A glutamate projects from an edge of this site's strands, with more acidic side chains along its own strand and on a neighbouring helix. It belongs to our target, a DUF1499 domain-containing protein from Rhodohalobacter sp., and our binder is an antibody Fv. All structures and outcomes here come from computer prediction, so real binding may differ.

The target: MAVYFPLQGSQTSDIPSNPQMHPDIEECPDSPNCIVVSKRFETEADQLYEFLEKAIADLNPHESEADLSELKIKSVFKIPLFGFKDDVLAIVEADGANSVVHIKSSSRVGYSDLGVNRRRVKKIFRKLESYLIVLNNSD

The starting antibody: VH: EVQLVESGGGLVQPGGSLRLSCAASGFKTPIKSLHWVRQAPGKGLEWVAYISTVWGKESYADSVKGRFTISADTSKNTAYLQMNSLRAEDTAVYYCARNRVGRFGYFAYWGQGTLVTVSS VL: DIQMTQSPSSLSASVGDRVTITCRASQSITYNLAWYQQKPGKAPKLLIYSAIFLQSGVPSRFSGSRSGTDFTLTISSLQPEDFATYYCQQYFKDVYTFGQGTKVEIK

The two are predicted to dock like this:
Amino acid sequence: MAVYFPLQGSQTSDIPSNPQMHPDIEECPDSPNCIVVSKRFETEADQLYEFLEKAIADLNPHESEADLSELKIKSVFKIPLFGFKDDVLAIVEADGANSVVHIKSSSRVGYSDLGVNRRRVKKIFRKLESYLIVLNNSD
Amino acid sequence: EVQLVESGGGLVQPGGSLRLSCAASGFKTPIKSLHWVRQAPGKGLEWVAYISTVWGKESYADSVKGRFTISADTSKNTAYLQMNSLRAEDTAVYYCARNRVGRFGYFAYWGQGTLVTVSS
Amino acid sequence: DIQMTQSPSSLSASVGDRVTITCRASQSITYNLAWYQQKPGKAPKLLIYSAIFLQSGVPSRFSGSRSGTDFTLTISSLQPEDFATYYCQQYFKDVYTFGQGTKVEIK
């Protein structure tokens, strides 16, 4: 269940109890430095993707490249200390009139990431939800 | 201090070829995507081409498909526009353009442009 | 293809005026629209991205809005440095189209 800002007309979307893994996202290994999260949003896929791009950009990735027609983003984040790198793959797919975002965030090396990948994914969703508030207020 | 610098413009006869270069400097990482946009004298802006080396994609405006080829050499931090079978209507200032890392489809950074003149 | 119809083609205004420029998309492009300012002999300068967000360093007198497929750039109080040509540009699904431009001239 996604946690939303208190928006009128926004509803807490149910992530399906057994959400289908996106075929282009590999499962995480059994290690704390990798996370995959899927969340459903009550907005059209192209619109969600627009805000997802901005949410990721606001986190100042080291590299980020998009496939706008396939609604995909690959990003690399550099950890301030020692320049360690984390990879993010984000994909949006349509779910009728709504959409699902899939995000994988994982470290290239090591076992423990001190929660960095999990916090990054939470920040992405928080920023994405804040952009949805801006959209509602511009009505 | 980010910078995009176009080069390779000049005078060419119809049916001729030119290769434009766009050299990038001051960005955090080598360019992996870039656009070309042109502007005919006294006219508006026209998007021309796009490349992403990460996704292996190239895209072209219908007006240049089959005649122009975009490419990039990340080791030289340079993108190219190979223009073949040039026509008078290709006369324009050619800009290369891109965005800040993580932003796509619109252009925060532009070069100064290089003039291509196609005439007899 | 996605057509962008920009209006007016030109306008005359005085310093201090409110100026409104519009673009209409031939289909839904969501918020995938940018606005640029261009002065003679210069490259375009990004003003607005995603239809409604102000680019860093751009004065707050500039704003953008969307109603369906209609997009508006507003300059709340025109300044001497704002006399220029303005372009909208859509970027929906790797399709990139500019409007034909609006020249803002001194009255």

Numbering runs sequentially along each chain, which makes that glutamate target E65. Each mutant is built on, and compared with, the best design so far: the incumbent.

## Two tyrosines

Do heavy-chain K57→Y and light-chain D94→Y tend to improve or spoil binding? They are predicted to spoil it badly. In the incumbent, K57 forms a salt bridge with target D67 and hydrogen-bonds to S69, while D94 bonds to the target backbone at L68 and S69. The mutant finds no reliable placement. Losing the charge pair may matter, but either mutation could be responsible.

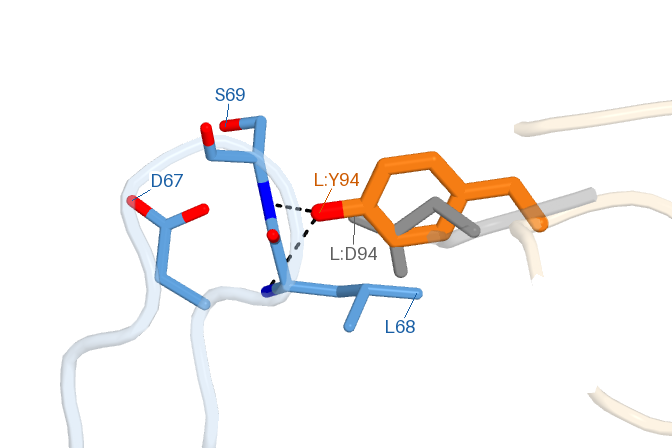
Light-chain D94→Y near target D67, L68 and S69, with the old side chain gray, the new one orange and target residues blue. The close-ups each come from a single predicted structure, whose polar contacts are dashed; the description keeps to bonds found in a majority of the models.

## Arginine for tryptophan

How does heavy-chain W55→R alter the interaction? It greatly diminishes the predicted interaction, leaving the pose uncertain. W55 lies across target E65, A66, D67 and K72 to K74, and hydrogen-bonds to the backbone. Arginine might seem suited to the acids, but probably cannot replace that broad, flat ring.

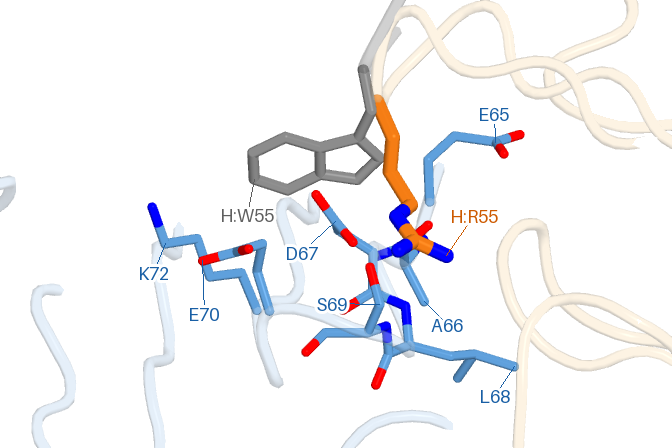
Heavy-chain W55→R on the earlier pose, near target E65, D67 and K72.

## Arginine with a light-chain tyrosine

True or false: heavy-chain W55→R with light-chain N32→Y favors binding? False; predicted binding is far worse. N32 only grazes target E50, and tyrosine there does not restore a dependable pose. Since W55→R fails alone, we learn little about the tyrosine.

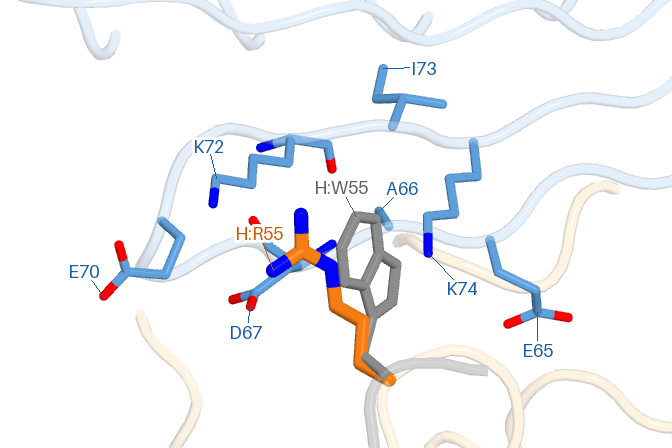
Heavy-chain W55→R on the earlier pose, near target E65 and K72 to K74.

## Both ends of the site

Do heavy-chain V54→K and light-chain T30→Y help or hurt? They hurt predicted binding severely. V54 rests against target E65, and T30 against D46 and Q47. Larger side chains may crowd these spots, though without a trustworthy pose we cannot tell.

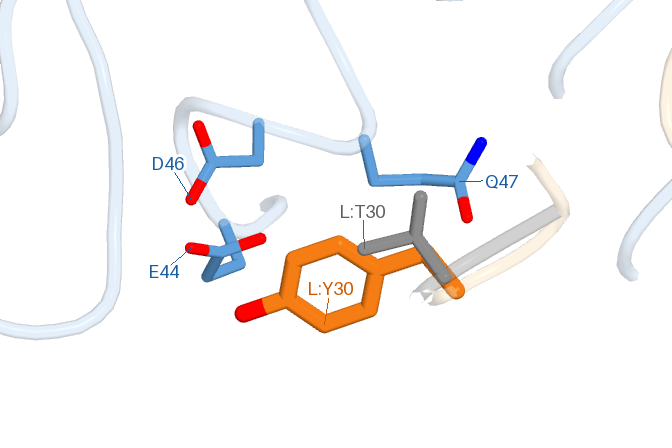
Light-chain T30→Y on the earlier pose, near target E44, D46 and Q47.

## A proline in CDR-H2

What do heavy-chain K57→P and light-chain Y49→S do to the interaction? The modelled interaction is much diminished, with no settled pose. Proline removes the charge facing target D67 and may distort the loop, while the framework tyrosine only brushes target K54. K57 is again a suspect, but never changes alone.

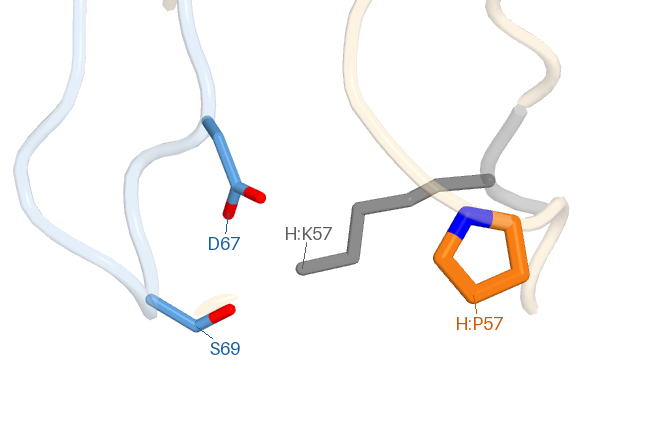
Heavy-chain K57→P on the earlier pose, near target D67 and S69.

## Lysine and isoleucine

Is it true that heavy-chain T29→K with light-chain F53→I favors binding? No; the pair is predicted to disfavor it strongly. T29 sits against target H62 and E63, and F53 against K54. Both contact surfaces change shape, and the mutant's uncertain placement leaves the cause open.

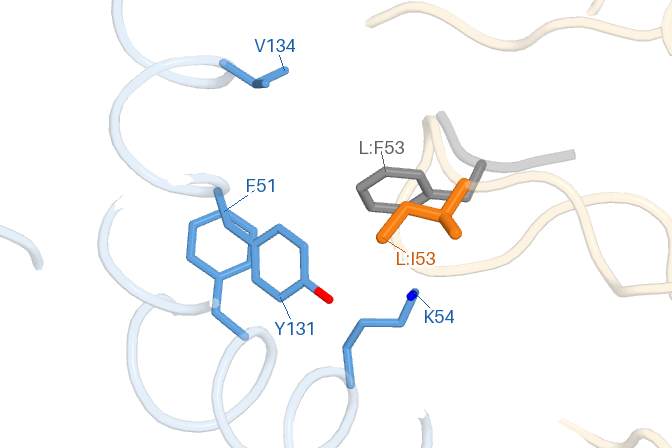
Light-chain F53→I near target F51, K54 and Y131.

## Two histidines

Would heavy-chain W55→H and Y106→H improve or spoil binding? We expect them to spoil it badly, and no convincing pose emerges. Y106 has no steady contact with the target, so suspicion falls on the smaller ring at position 55.

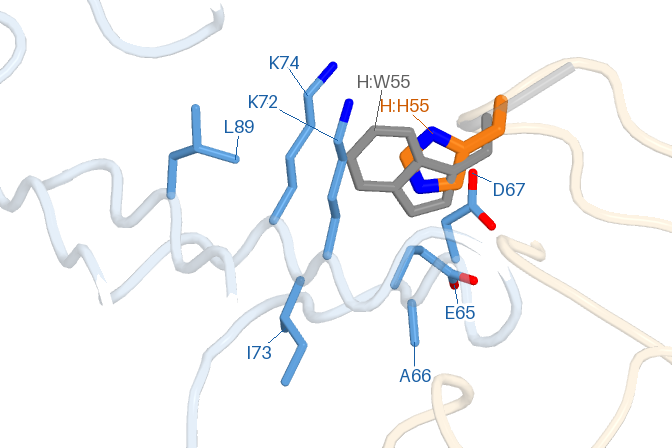
Heavy-chain W55→H on the earlier pose, near target E65, D67 and K74.

## Arginine in CDR-L1

How does light-chain N32→R change the interaction? The predicted interaction is enhanced, and this mutant becomes the incumbent. Where asparagine hardly reached target E50, arginine packs against target Y49 and E50, and its backbone hydrogen-bonds to E50. A long, positive side chain plausibly suits this acidic helix, even though light-chain D94 loses its bonds to the target backbone.

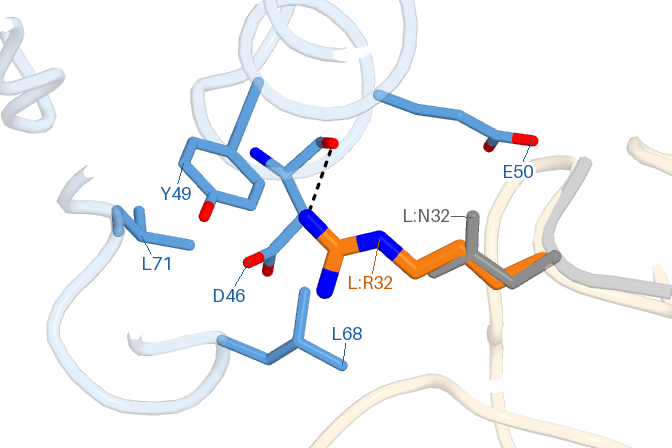
Light-chain N32→R near target D46, Y49 and E50.

## Greasier side chains in CDR-H2

True or false: heavy-chain V54→F with E58→I favors binding? False; predicted binding is worse. Phenylalanine touches target E65 and K74 just as valine does, and position 58 stays clear of the target. The contacts do not explain the loss.

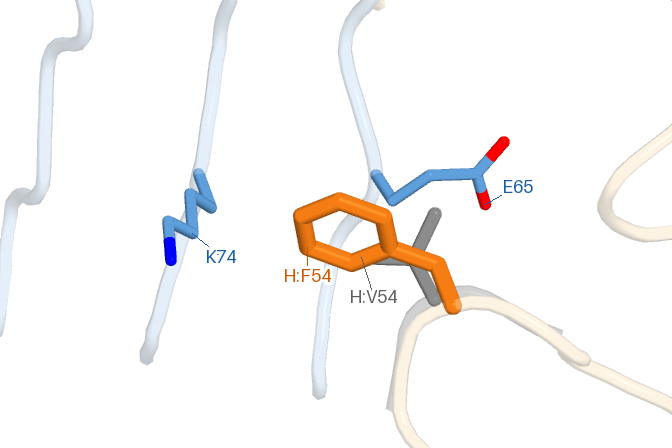
Heavy-chain V54→F near target E65 and K74.

## Two conservative swaps

Do heavy-chain K32→R and W55→Y tend to help or harm? They are predicted to do great harm, and the pose becomes unreliable. Arginine keeps the charge that pairs K32 with target E63, so the likelier trouble is that tyrosine covers less surface than tryptophan.

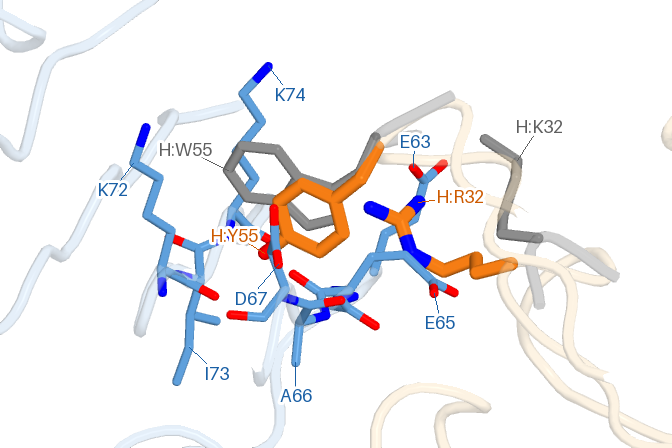
Heavy-chain W55→Y and K32→R on the earlier pose, near target E63, E65 and K74.

## Asparagine and glycine

What happens to the interaction with heavy-chain S52→N and R103→G? It is enhanced in the prediction, and both mutations are carried forward. S52 scarcely meets target E65, whereas asparagine hydrogen-bonds to it. R103 forms a salt bridge with target D58 but lies near the like-charged K54; glycine gives up both and bonds to E65 through its backbone. Heavy-chain G102 also gains a backbone pairing with target S64. The loop may now fit the strand better, though the credit cannot be divided.

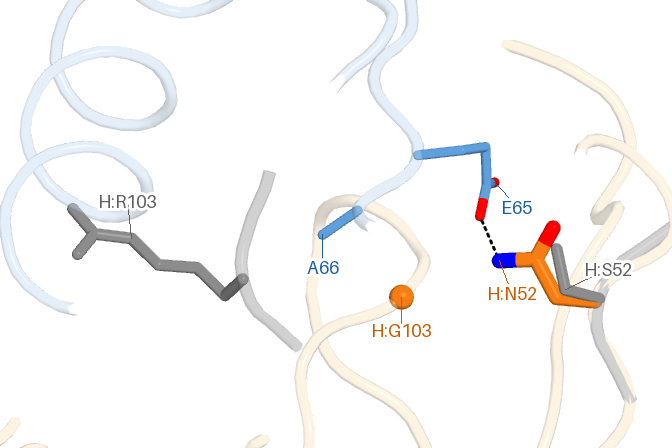
Heavy-chain R103→G and S52→N near target E65 and A66, with the old binder laid onto the new pose.

## A proline in CDR-L3

Is it true that light-chain F92→P favors binding? No; predicted binding is about the same, and the incumbent stays. Proline leaves target D46 and just skims L68, and light-chain K93 loses its salt bridge to D46. New packing elsewhere may compensate.

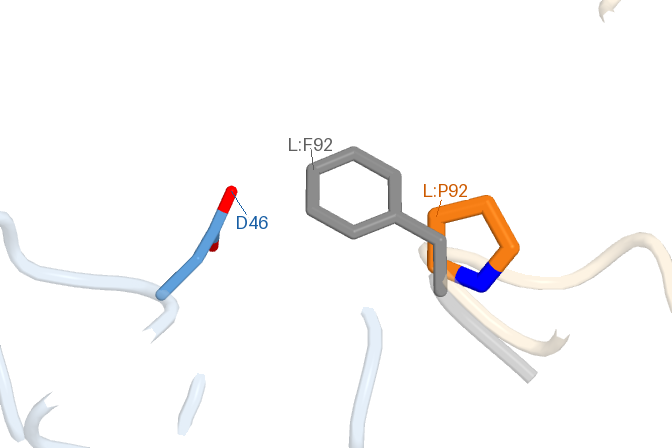
Light-chain F92→P near target D46.

## Leucine and glutamine in CDR-H3

Do heavy-chain V101→L and F104→Q improve or spoil binding? They improve predicted binding, giving us a new incumbent. Valine touches target S64, while leucine also reaches A57 and P61. Phenylalanine packs against target E53, A57 and A66; glutamine keeps only E53, but adds a hydrogen bond to it. Together they seem to match nonpolar surface with nonpolar, and polar with polar.

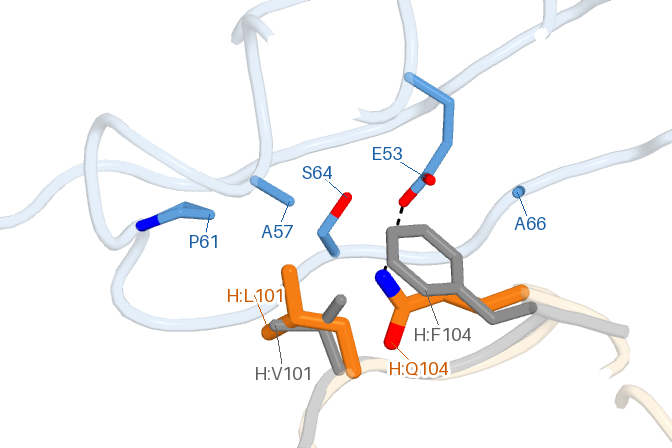
Heavy-chain F104→Q and V101→L near target E53, A57, P61 and S64.

## Along the strand

How do heavy-chain T29→L and G102→N affect the interaction? The computed interaction is greatly diminished. Leucine keeps the packing but loses threonine's hydrogen bond to target E63. N102 retains the backbone pairing with target S64 and A66 and bonds to E65, while heavy-chain S33 and N52 lose their bonds to that glutamate. The new side chain may be displacing better partners.

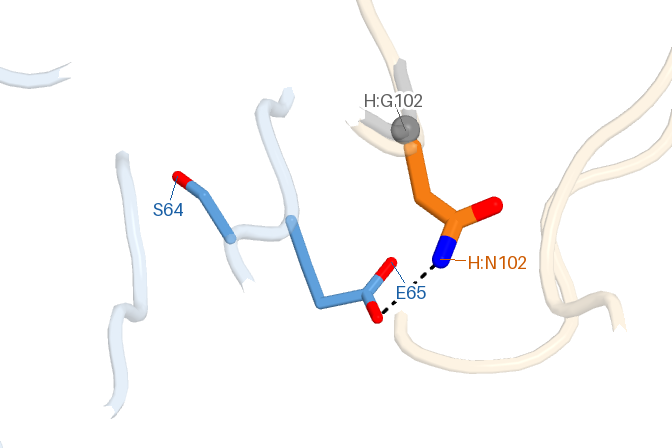
Heavy-chain G102→N near target S64 and E65.

## Threonine for valine

True or false: heavy-chain V54→T favors binding? False; predicted binding is essentially unchanged, so valine stays. The two are nearly the same shape and both rest on target E65, suggesting that size matters more here than polarity.

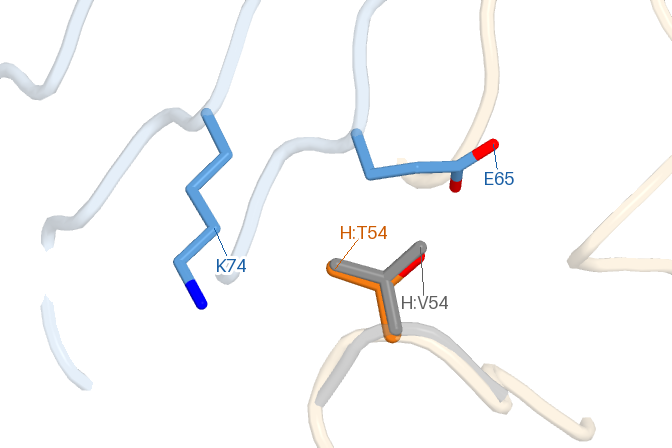
Heavy-chain V54→T near target E65 and K74.

## Valine and leucine in the light chain

Do light-chain S50→V and F92→L help or hurt? They hurt predicted binding. Valine still touches target E50 but cannot make serine's hydrogen bond, leucine leaves target D46, and heavy-chain Q104 loses target E53. Since position 92 tolerates proline, the missing hydroxyl is the likelier cause.

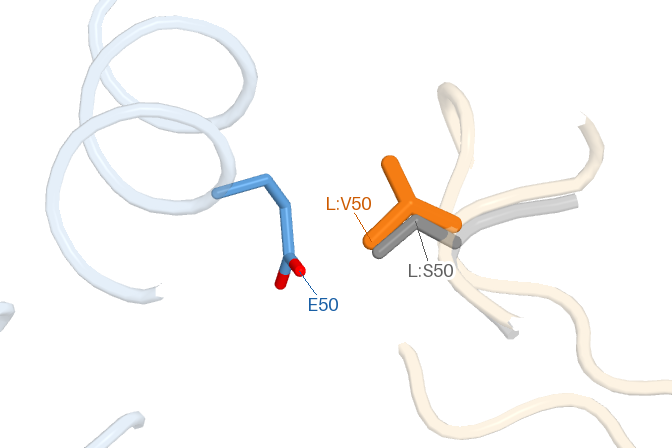
Light-chain S50→V near target E50.

## Histidine alone

What does heavy-chain W55→H do by itself? It sharply diminishes the predicted interaction, and no reliable pose remains. Histidine is aromatic and can donate a hydrogen bond, but is probably too small to span target E65, D67 and K72 to K74.

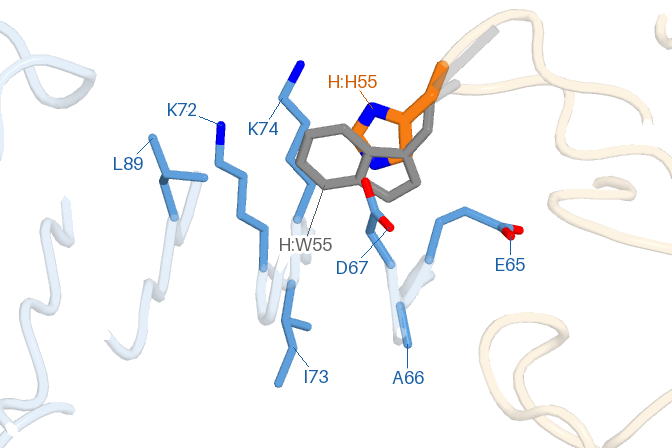
Heavy-chain W55→H on the earlier pose, near target E65, D67 and K72 to K74.

## What this target wants

The best design carries light-chain N32→R and heavy-chain S52→N, V101→L, R103→G and F104→Q. It is predicted to bind far better than the start, with a confidently modelled interface.

Its sequence: VH: EVQLVESGGGLVQPGGSLRLSCAASGFKTPIKSLHWVRQAPGKGLEWVAYINTVWGKESYADSVKGRFTISADTSKNTAYLQMNSLRAEDTAVYYCARNRLGGQGYFAYWGQGTLVTVSS VL: DIQMTQSPSSLSASVGDRVTITCRASQSITYRLAWYQQKPGKAPKLLIYSAIFLQSGVPSRFSGSRSGTDFTLTISSLQPEDFATYYCQQYFKDVYTFGQGTKVEIK

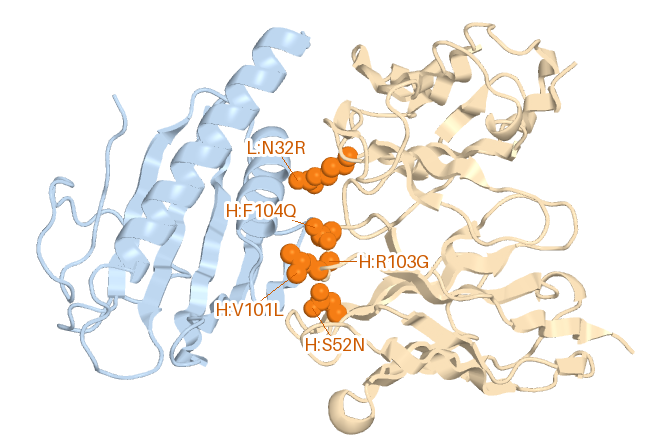
The whole final complex, with the target pale blue, the binder pale orange and the changed side chains as orange spheres.

On the heavy chain, the predictions favor tryptophan at 55 above all, a compact side chain at 54, and hydrogen-bond donors at 33 and 52 for target E65. With less certainty, because these positions change only in pairs, they favor lysines at 32 and 57 facing target E63 and D67, and threonine at 29. In CDR-H3 they favor leucine at 101, glycines at 102 and 103 beside the target strand, and glutamine at 104 for target E53.

On the light chain, they favor arginine at 32, which in the best design forms salt bridges with target D46 and E50, and hydroxyls at 50 and 91 for E50. Position 92 appears more forgiving.

They disfavor replacing heavy-chain W55, and caution against crowding target E65 or trading hydrogen-bonding side chains for greasy ones. Even on so acidic a surface, positive charge seems to help only where the side chain also fits.